The surface covered by the binder lay mainly along the strands and adjoining loops of the target, with helical residues at its margin. The target was an oyster (Ostreidae) PiggyBac transposable element-derived protein domain-containing protein, possibly a single domain of it, and the binder was an antibody Fv.

Target sequence: MDKLESLANTIGGTSGAGQLDRGNGKIVNWSFKGQLMGFEWKYIGICVDQATGETATAVKQSRAGSIEHSMRDLFQRLAARNAL

Starting VH and VL sequences: VH: EVQLVESGAEVKKPGASVKVSCKASGYTFTSYNLHWVRQAPGQRLEWMGWIDPDDGDTKYSQKFQDRVTITRDTSASTAYMELSSLRSEDTAIYYCARLNLVEEEDGGYEVKKLKSYWGQGTLVTVSS VL: QSALTQPASVSGSPGQSITISCTGTSSDFGNYVSISWFQQHPGKAPKLMLYDVSKRPSGVSSRFSGSKSGNTASLTISGLQAEDEADYYCSSFNEDNILVFGGGTKLTVL

Predicted complex (target, then binder):
């Protein structure tokens, strides 16, 4: 999603957070935090759906990647319980 | 045993492109990033970029970003580095490398230790 | 990207300790999240000796130690041995895993 990539690029730094309206005023809280894991710096992305409390995480090399993958997993969880 | 095996030496003319391959074995290819580093004769190491083989995400050195493309083929467990618009100063040995934590047993206990694995290097010669 | 500054060469006798310095700008070191050191013998690929300033990978002798103060990292080799004769490179990386290498130091064991 263009919005997620743009937000991640704008924030920068080792941590960040924000929101996404997934439609009809339903809000997902997203965040990322950088962490050194061995020789590589990685980002832990977390997405939480306000309406359902569903949560997903992803660990990726980029801020945008951590948010995108955690959000994709979150939507798969919401779909599985018919809560989109 | 973890191995990174690079393609053979190349001789190129200025203005051409080169594509160096790095075939990984002995581990799950998509689990660890690969770096590309070059070294001209008698010169320091230069980082070119990395790839996350899981999703193909990349980051490039600002020096090379206009000329380098790093890709992978997960079915072949192989990463590629392509450098275009070659110049004589691109004559160098090109390495791929994996620098990640691995689990090892030490005295009957499982511990995580950082290891480095490097390809044998690929000499690319650019001459007129 | 910038380069880190290392002395071109250092030398020592067997059994001595030597220290190799690695200095970056405040811009380089203000953005880094780890410092590492590589050993390279002629014709060989580099070998990781230290990461995260002072941590040793499996199989690296405790004779190799590292430290950092301000914008200068240091590699110390104690009990110098003939096989320690090699080129040594420091490196740093930032929160995007962009690596910067030093110019390298040739260590000669006399």
């Amino acid at each position: 999603m263009d919005k997620l990539e743009s937000l991640a690029n704008t924030i920068g730094g080792t941590s960040g957070a924000g929101q996404l309206d997934r439609g009809n005023g339903k809000i997902v809280n997203w965040s990322f935090k950088g962490q050194l894991m061995g020789f590589e710096w990685k980002y832990i992305g977390i997405c939480v759906d306000q309406a359902t409390g569903e949560t997903a995480t992803a660990v990726k090399q980029s801020r945008a990647g951590s948010i995108e993958h955690s959000m994709r997993d979150l939507f798969q969880r919401l779909a599985a319980r018919n809560a989109l | 045993e973890v191995q990174l095996v690079e393609s053979g030496a190349e001789v190129k003319k200025p203005g051409a492109s080169v594509k160096v391959s790095c075939k990984a074995s002995g581990y799950t290819f998509t689990s660890y990033n690969l770096h590309w580093v070059r070294q001209a004769p008698g010169q320091r190491l230069e980082w070119m970029g990395w790839i996350d083989p899981d999703d193909g995400d990349t980051k490039y050195s600002q020096k090379f970003q206009d000329r380098v493309t790093i890709t992978r083929d997960t079915s072949a467990s192989t990463a590629y580095m392509e450098l275009s618009s070659l110049r004589s100063e691109d004559t160098a040995i090109y390495y791929c490398a994996r620098l990640n934590l691995v689990e090892e047993e030490d005295g009957g206990y499982e511990v995580k230790k950082l290891k480095s694995y490097w390809g044998q290097g690929t000499l690319v010669t650019v001459s007129s | 990207q910038s380069a880190l500054t290392q002395p071109a060469s250092v030398s020592g006798s067997p059994g001595q300790s030597i220290t190799i310095s690695c200095t970056g700008t405040s811009s380089d070191f203000g953005n880094y999240v780890s410092i590492s050191w590589f050993q390279q013998h002629p014709g060989k690929a580099p070998k990781l000796m230290l990461y995260d300033v002072s941590k040793r990978p499996s199989g690296v002798s405790s004779r190799f130690s590292g430290s950092k103060s301000g914008n200068t990292a240091s590699l110390t080799i104690s009990g110098l041995q003939a096989e320690d004769e090699a080129d040594y490179y420091c490196s740093s990386f930032n929160e995007d895993n962009i690596l910067v290498f030093g110019g390298g130091t040739k260590l000669t064991v006399l």

All structures and outcomes were computed, and no affinity was measured. Numbering ran sequentially along each chain. Binder residues carry the label VH or VL, and unlabelled residues belong to the target. Each design was built on, and compared with, the best design so far, initially the starting Fv, which had no reliably modelled binding pose.

When design 1 introduced D to T at VH position 57, predicted binding stayed about the same. Removing this CDR-H2 charge left the pose uncertain, and the substitution was not kept.

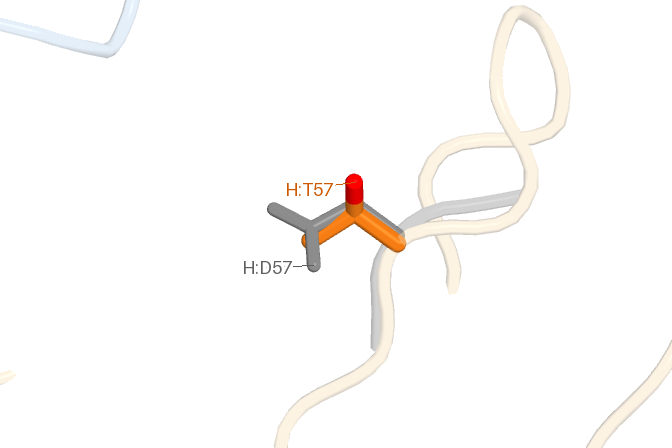
Close-up of D to T at VH position 57, with no target residue near enough to draw; close-ups show old side chains in gray, new ones in orange and target residues in blue. Dashes in these pictures mark polar contacts in a single prediction; the discussion ignores those that don't recur across predictions.

Design 2, D to N at VL position 96, registered little change in predicted affinity. The neutral amide in CDR-L3 gave no dependable pose either and was set aside.

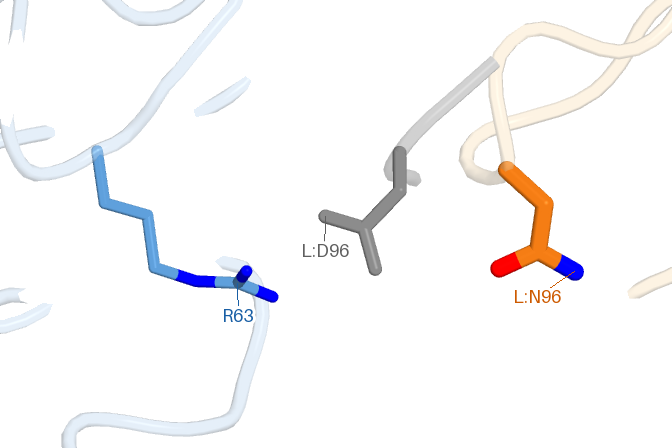
D to N at VL position 96, shown with R63.

Following L to Y at VH position 101 in design 3, the complex showed impaired predicted binding. With neither pose reliable, no contact could explain the cost of this larger CDR-H3 side chain, and L was retained.

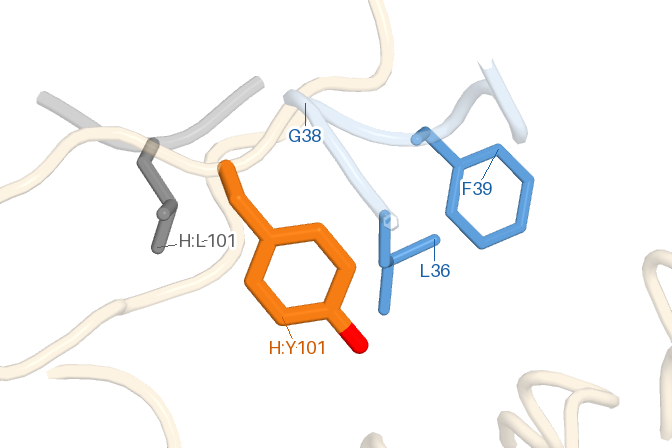
L to Y at VH position 101, shown with L36, G38 and F39.

Under D to I at VL position 96 in design 4, predicted affinity held steady. The hydrophobic replacement, like the earlier amide, left the pose unresolved and was dropped.

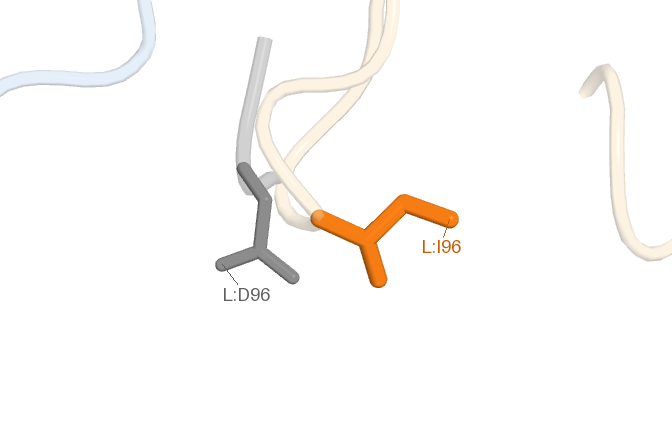
D to I at VL position 96, with no target residue within drawing range.

When design 5 introduced N to D at VL position 97, predicted binding loosened. The substitution added a charge to CDR-L3 at almost constant size, but no trustworthy pose was available to explain the loss. It was discarded.

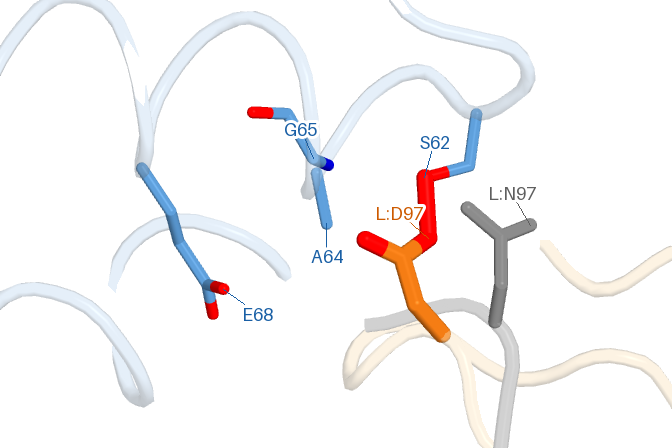
N to D at VL position 97, shown with S62, A64, G65 and E68.

Design 6, N to T at VH position 33, registered a predicted gain in affinity and became the best design so far. A credible pose emerged, with VH T33 in CDR-H1 lightly touching E40 and Q61. Such marginal contact hardly explained the gain, although the compact, branched side chain may have helped the loop settle against the target.

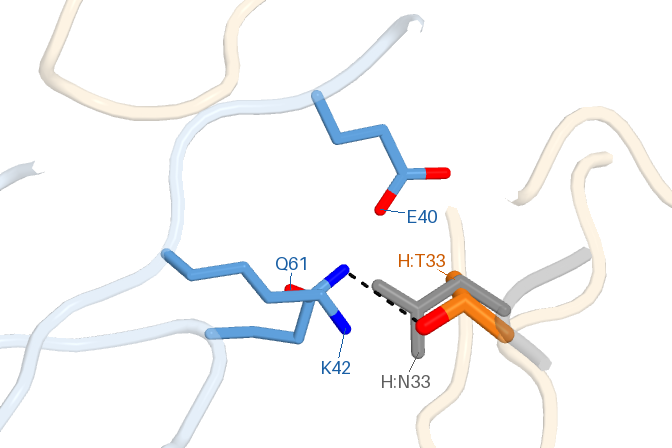
N to T at VH position 33, shown with E40, K42 and Q61.

Following N to Y at VL position 97 in design 7, predicted binding was impaired. VL N97 had rested against W41 and hydrogen-bonded to the backbones of W41 and Q61, whereas the variant had no reliable pose. The ring was probably too bulky for a site so near the target main chain, and it was not kept.

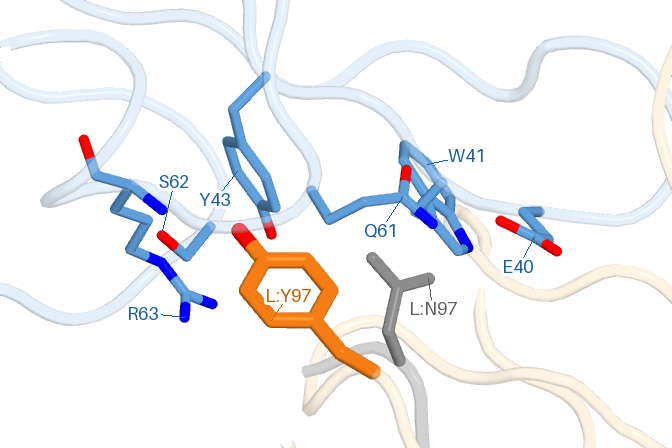
N to Y at VL position 97 on the earlier pose, shown with W41, Q61 and neighbouring residues.

Under L to I at VH position 99 in design 8, predicted affinity went up, and the substitution was carried forward. Both isomers packed against F39 from CDR-H3, but their surroundings differed. VH L114 gained contact with G38, and VL F93 with L36 and W41. Meanwhile VH N100 lost its hydrogen bond to E40, and VL Y32 lost its contact with T14 and its backbone hydrogen bond to W41. The shifted branch point may have seated the hydrophobic patch more snugly, outweighing those losses.

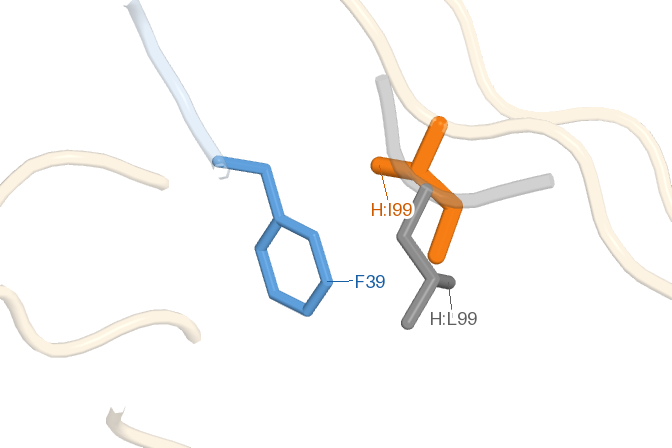
L to I at VH position 99, shown with F39.

When design 9 combined L to S at VH position 114, Y to H at VL position 32 and S to N at VL position 34, predicted binding loosened. In CDR-L1, VL H32 reached T14 and W41, where Y had made no stable contact. VL N34 kept the contact with L36 and added packing and a hydrogen bond to the backbone at F39. However, VH S114 gave up the packing of L against G38 and F39, VH L101 left M37 and G38, and VL F93 left L36. Lost hydrophobic cover plausibly outweighed the additions, though no substitution was isolated. None was kept.

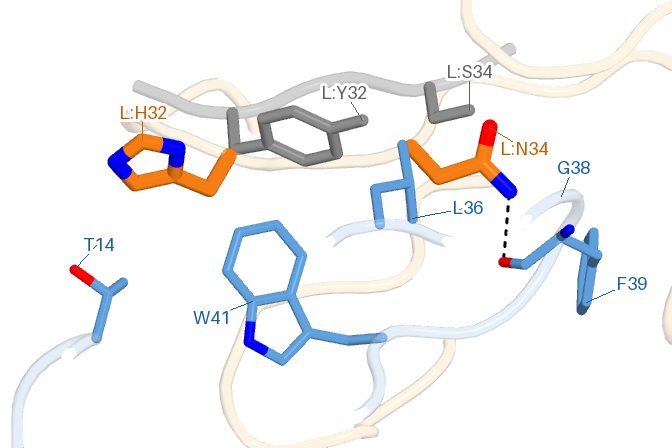
S to N at VL position 34 and Y to H at VL position 32, shown with T14, L36, F39 and W41.

Design 10, with T to I at VH position 33, L to R at VH position 114 and D to L at VL position 96, registered a large predicted loss of affinity and was discarded. No dependable pose remained. The substitutions removed a hydroxyl near E40, K42 and Q61, put a charge where L had covered G38 and F39, and eliminated a salt bridge to R63. Any of these could have contributed.

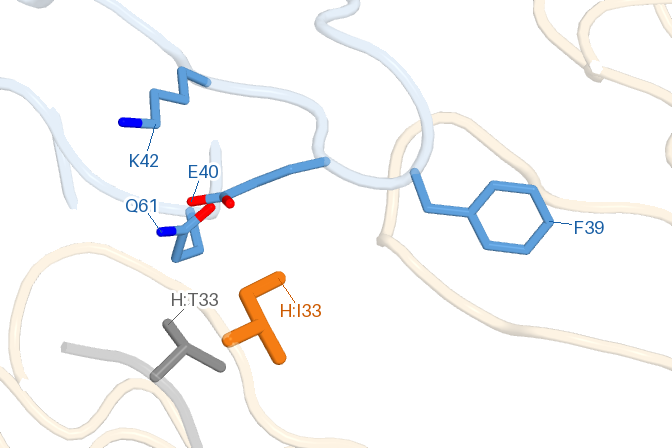
T to I at VH position 33, shown with F39, E40, K42 and Q61.

Following D to E at VH position 52, Y to D at VL position 32 and L to F at VL position 99 in design 11, predicted binding improved, and all three were carried forward. In CDR-H2, VH E52 preserved the salt bridge to K60, and its longer side chain also packed against K60 and Q61 and hydrogen-bonded to the Q61 backbone. VL F99 lay against F39 as L had, now pairing two aromatic rings, while VL position 32 made no stable contact with either side chain. Salt bridges also formed from VH D57 to K60 and from VL E95 to R63. The extra reach of VH E52 was a plausible contributor, but the gain belonged to the set.

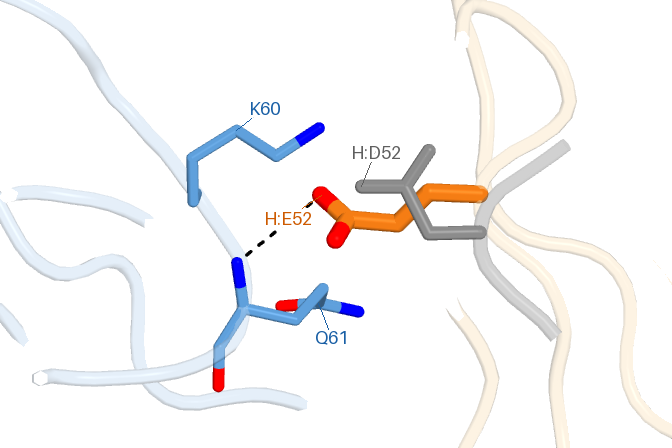
D to E at VH position 52, shown with K60 and Q61.

Under L to P at VH position 114 in design 12, predicted affinity fell sharply, and L was retained. Packing against G38 and F39 disappeared, as did the salt bridge from VH D57 to K60. Like S before it, P failed to cover this patch, and its constrained backbone may also have distorted CDR-H3.

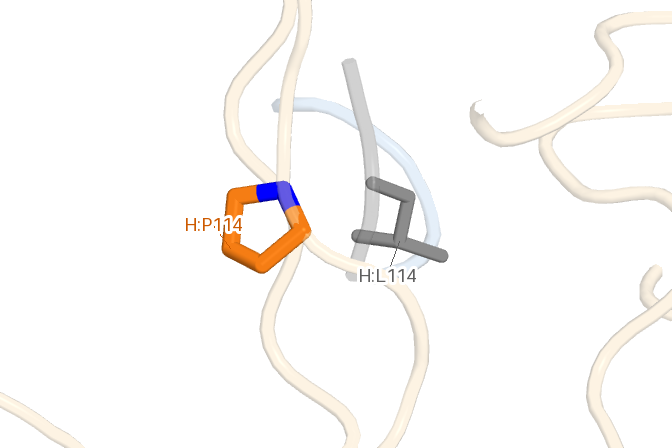
L to P at VH position 114, with no target residue close enough to appear.

When design 13 combined I to L at VH position 99, Y to H at VL position 51 and E to Y at VL position 95, predicted binding became much looser, and the set was dropped. VH L99 still packed against F39, and the glancing contact of VL framework position 51 moved from G38 to F39. VL Y95 kept the contacts with T14 and W41 and the backbone hydrogen bond to Y43, and added G12, but lost the salt bridge to R63. VH T33 gained packing against Q61. The missing charge and the reversal of design 8 were both possible causes.

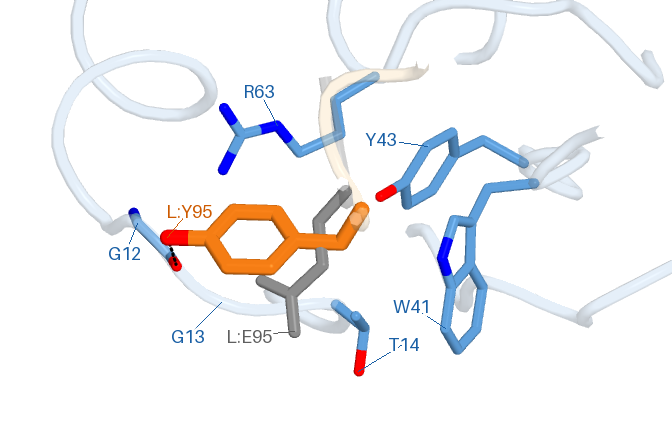
E to Y at VL position 95, shown with T14, W41, Y43, R63 and nearby glycines.

Design 14, D to K at VL position 96, registered a large predicted loss of affinity and was not kept. VL D96 had formed a salt bridge with R63, and the variant had no reliable pose, consistent with repulsion between two positive charges. The neutral replacements in designs 2 and 4 had probably mattered little because that background had no settled interface to disrupt.

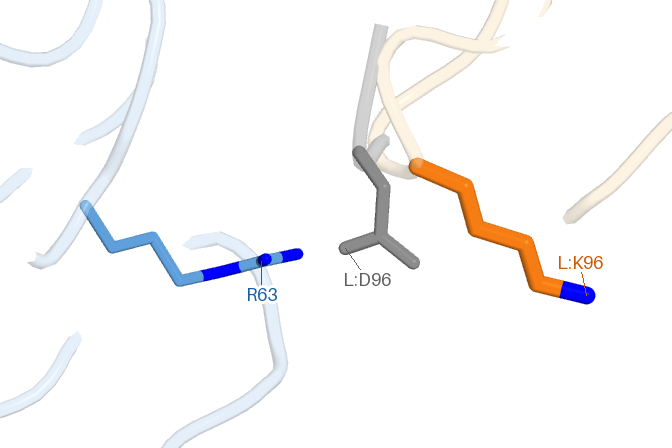
D to K at VL position 96 on the earlier pose, shown with R63.

Following L to M at VH position 101 in design 15, predicted binding was impaired, so L stayed. Both residues packed against M37 and G38, leaving the difference unexplained by contacts. Together with the result for Y, this suggested a preference for the compact, branched shape of L.

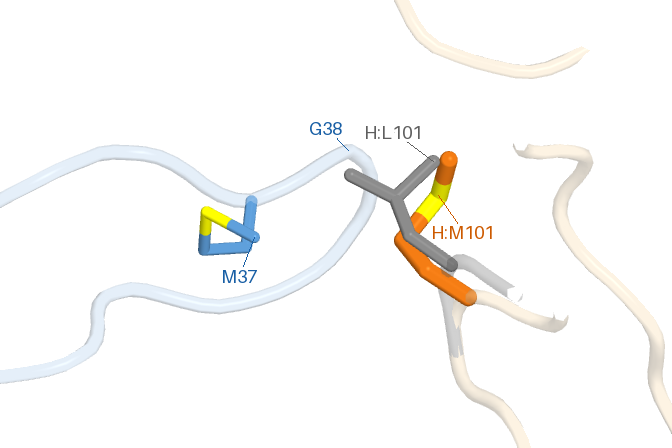
L to M at VH position 101, shown with M37 and G38.

Under D to G at VH position 55 in design 16, predicted affinity dropped steeply, and the substitution was discarded. VH D55 had formed a salt bridge with K60 and had both packed against and hydrogen-bonded to H69. The variant adopted a different pose, in which VH G55 only grazed G13, T14 and R63. The carboxylate therefore appeared to help anchor the orientation of CDR-H2.

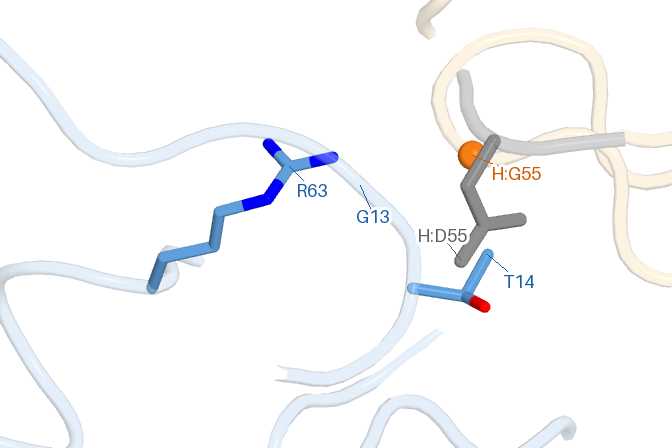
D to G at VH position 55 on the new pose, shown with G13, T14 and R63.

When design 17 combined W to D at VH position 50, N to G at VL position 31 and F to Y at VL position 93, predicted binding weakened greatly, and none was kept. No credible pose remained. VH W50 had packed against Q61, VL N31 had brushed L36 and W41, and VL F93 had lain among L36, F39, E40 and W41. Losing the indole or forcing a hydroxyl into that crowded site might have been responsible, but the effects were not separable.

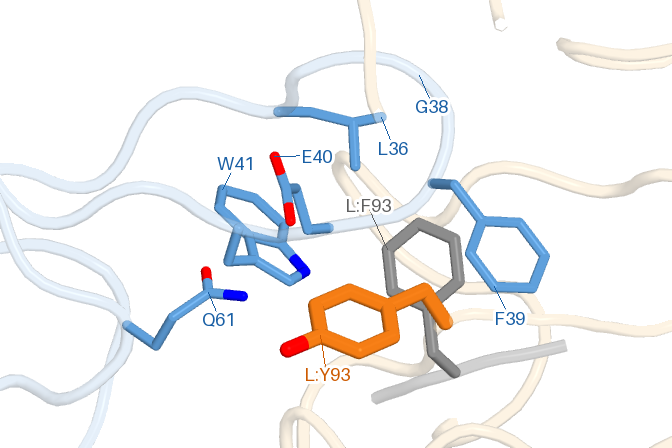
F to Y at VL position 93 on the earlier pose, shown with L36, F39, E40 and W41.

Design 18, with P to L at VL position 57, F to V at VL position 93 and N to G at VL position 97, registered a predicted gain in affinity, and all three were kept. VL position 57, in CDR-L2, made no lasting contact before or after. VL V93 retained only the packing against W41, and VL G97 gave up the contacts of N with W41 and Q61. Elsewhere, VH H35 gained a hydrogen bond to E40, VH D57 exchanged its K60 salt bridge for a hydrogen bond to S62, and VL D52 packed against L36, while VL E95 lost its bridge to R63. A slimmer CDR-L3 may have let neighbouring residues settle closer, although no substitution was tested alone.

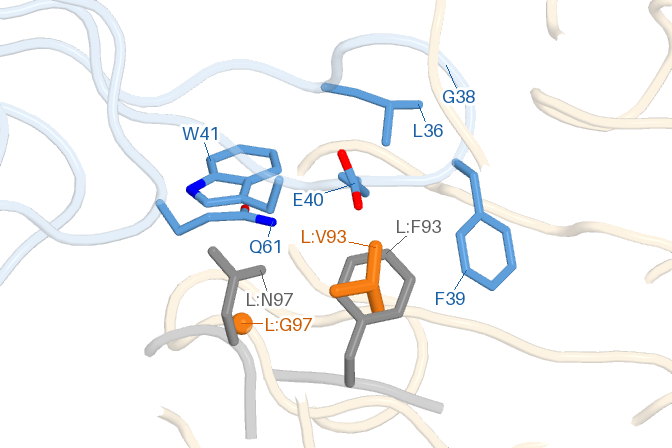
F to V at VL position 93 and N to G at VL position 97, shown with L36, F39, E40, W41 and Q61.

Design 18 was the best overall, with a confidently modelled interface and far better predicted binding than the start. It carried VH T33, E52 and I99 and VL D32, L57, V93, G97 and F99.

Final VH and VL sequences: VH: EVQLVESGAEVKKPGASVKVSCKASGYTFTSYTLHWVRQAPGQRLEWMGWIEPDDGDTKYSQKFQDRVTITRDTSASTAYMELSSLRSEDTAIYYCARINLVEEEDGGYEVKKLKSYWGQGTLVTVSS VL: QSALTQPASVSGSPGQSITISCTGTSSDFGNDVSISWFQQHPGKAPKLMLYDVSKRLSGVSSRFSGSKSGNTASLTISGLQAEDEADYYCSSVNEDGIFVFGGGTKLTVL

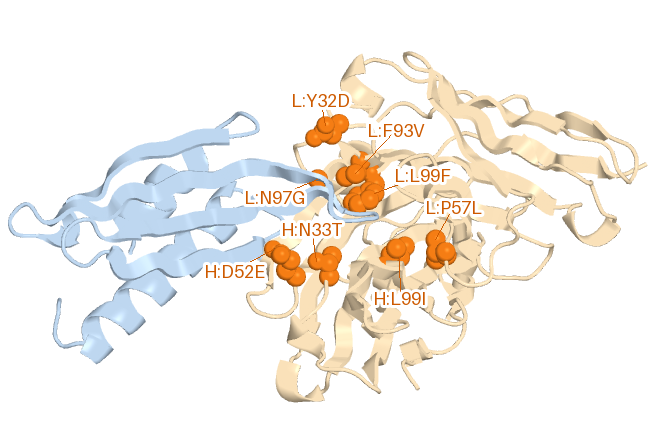
The whole final complex, with the target in pale blue, the binder in pale orange and side chains differing from the start as orange spheres.

Overall, the predictions favored hydrophobic cover over the target segment from L36 to W41, with acidic residues facing the nearby basic side chains. VH I99, VH L114 and VL F99 gathered around F39, VH L101 covered M37 and G38, and VL V93, D32 and E95 lay against W41. Shape mattered, since I was preferred to L at VH position 99, and L to M or Y at VH position 101. On the polar side, K60 paired with VH E52, D54 and D55, and R63 with VL D96. Q61 was held by the small hydroxyl side chain of VH T33 and the ring of VH W50, and E40 by a hydrogen bond from VH H35.

The predictions disfavored removing the carboxylate at VH position 55, a positive charge at VL position 96, P at VH position 114, and Y or D at VL position 97. Support for small residues at VL positions 93 and 97 came only from a combined design. That design also suggested that the salt bridges of VH D57 and VL E95 could be given up when the rest of the interface fitted well.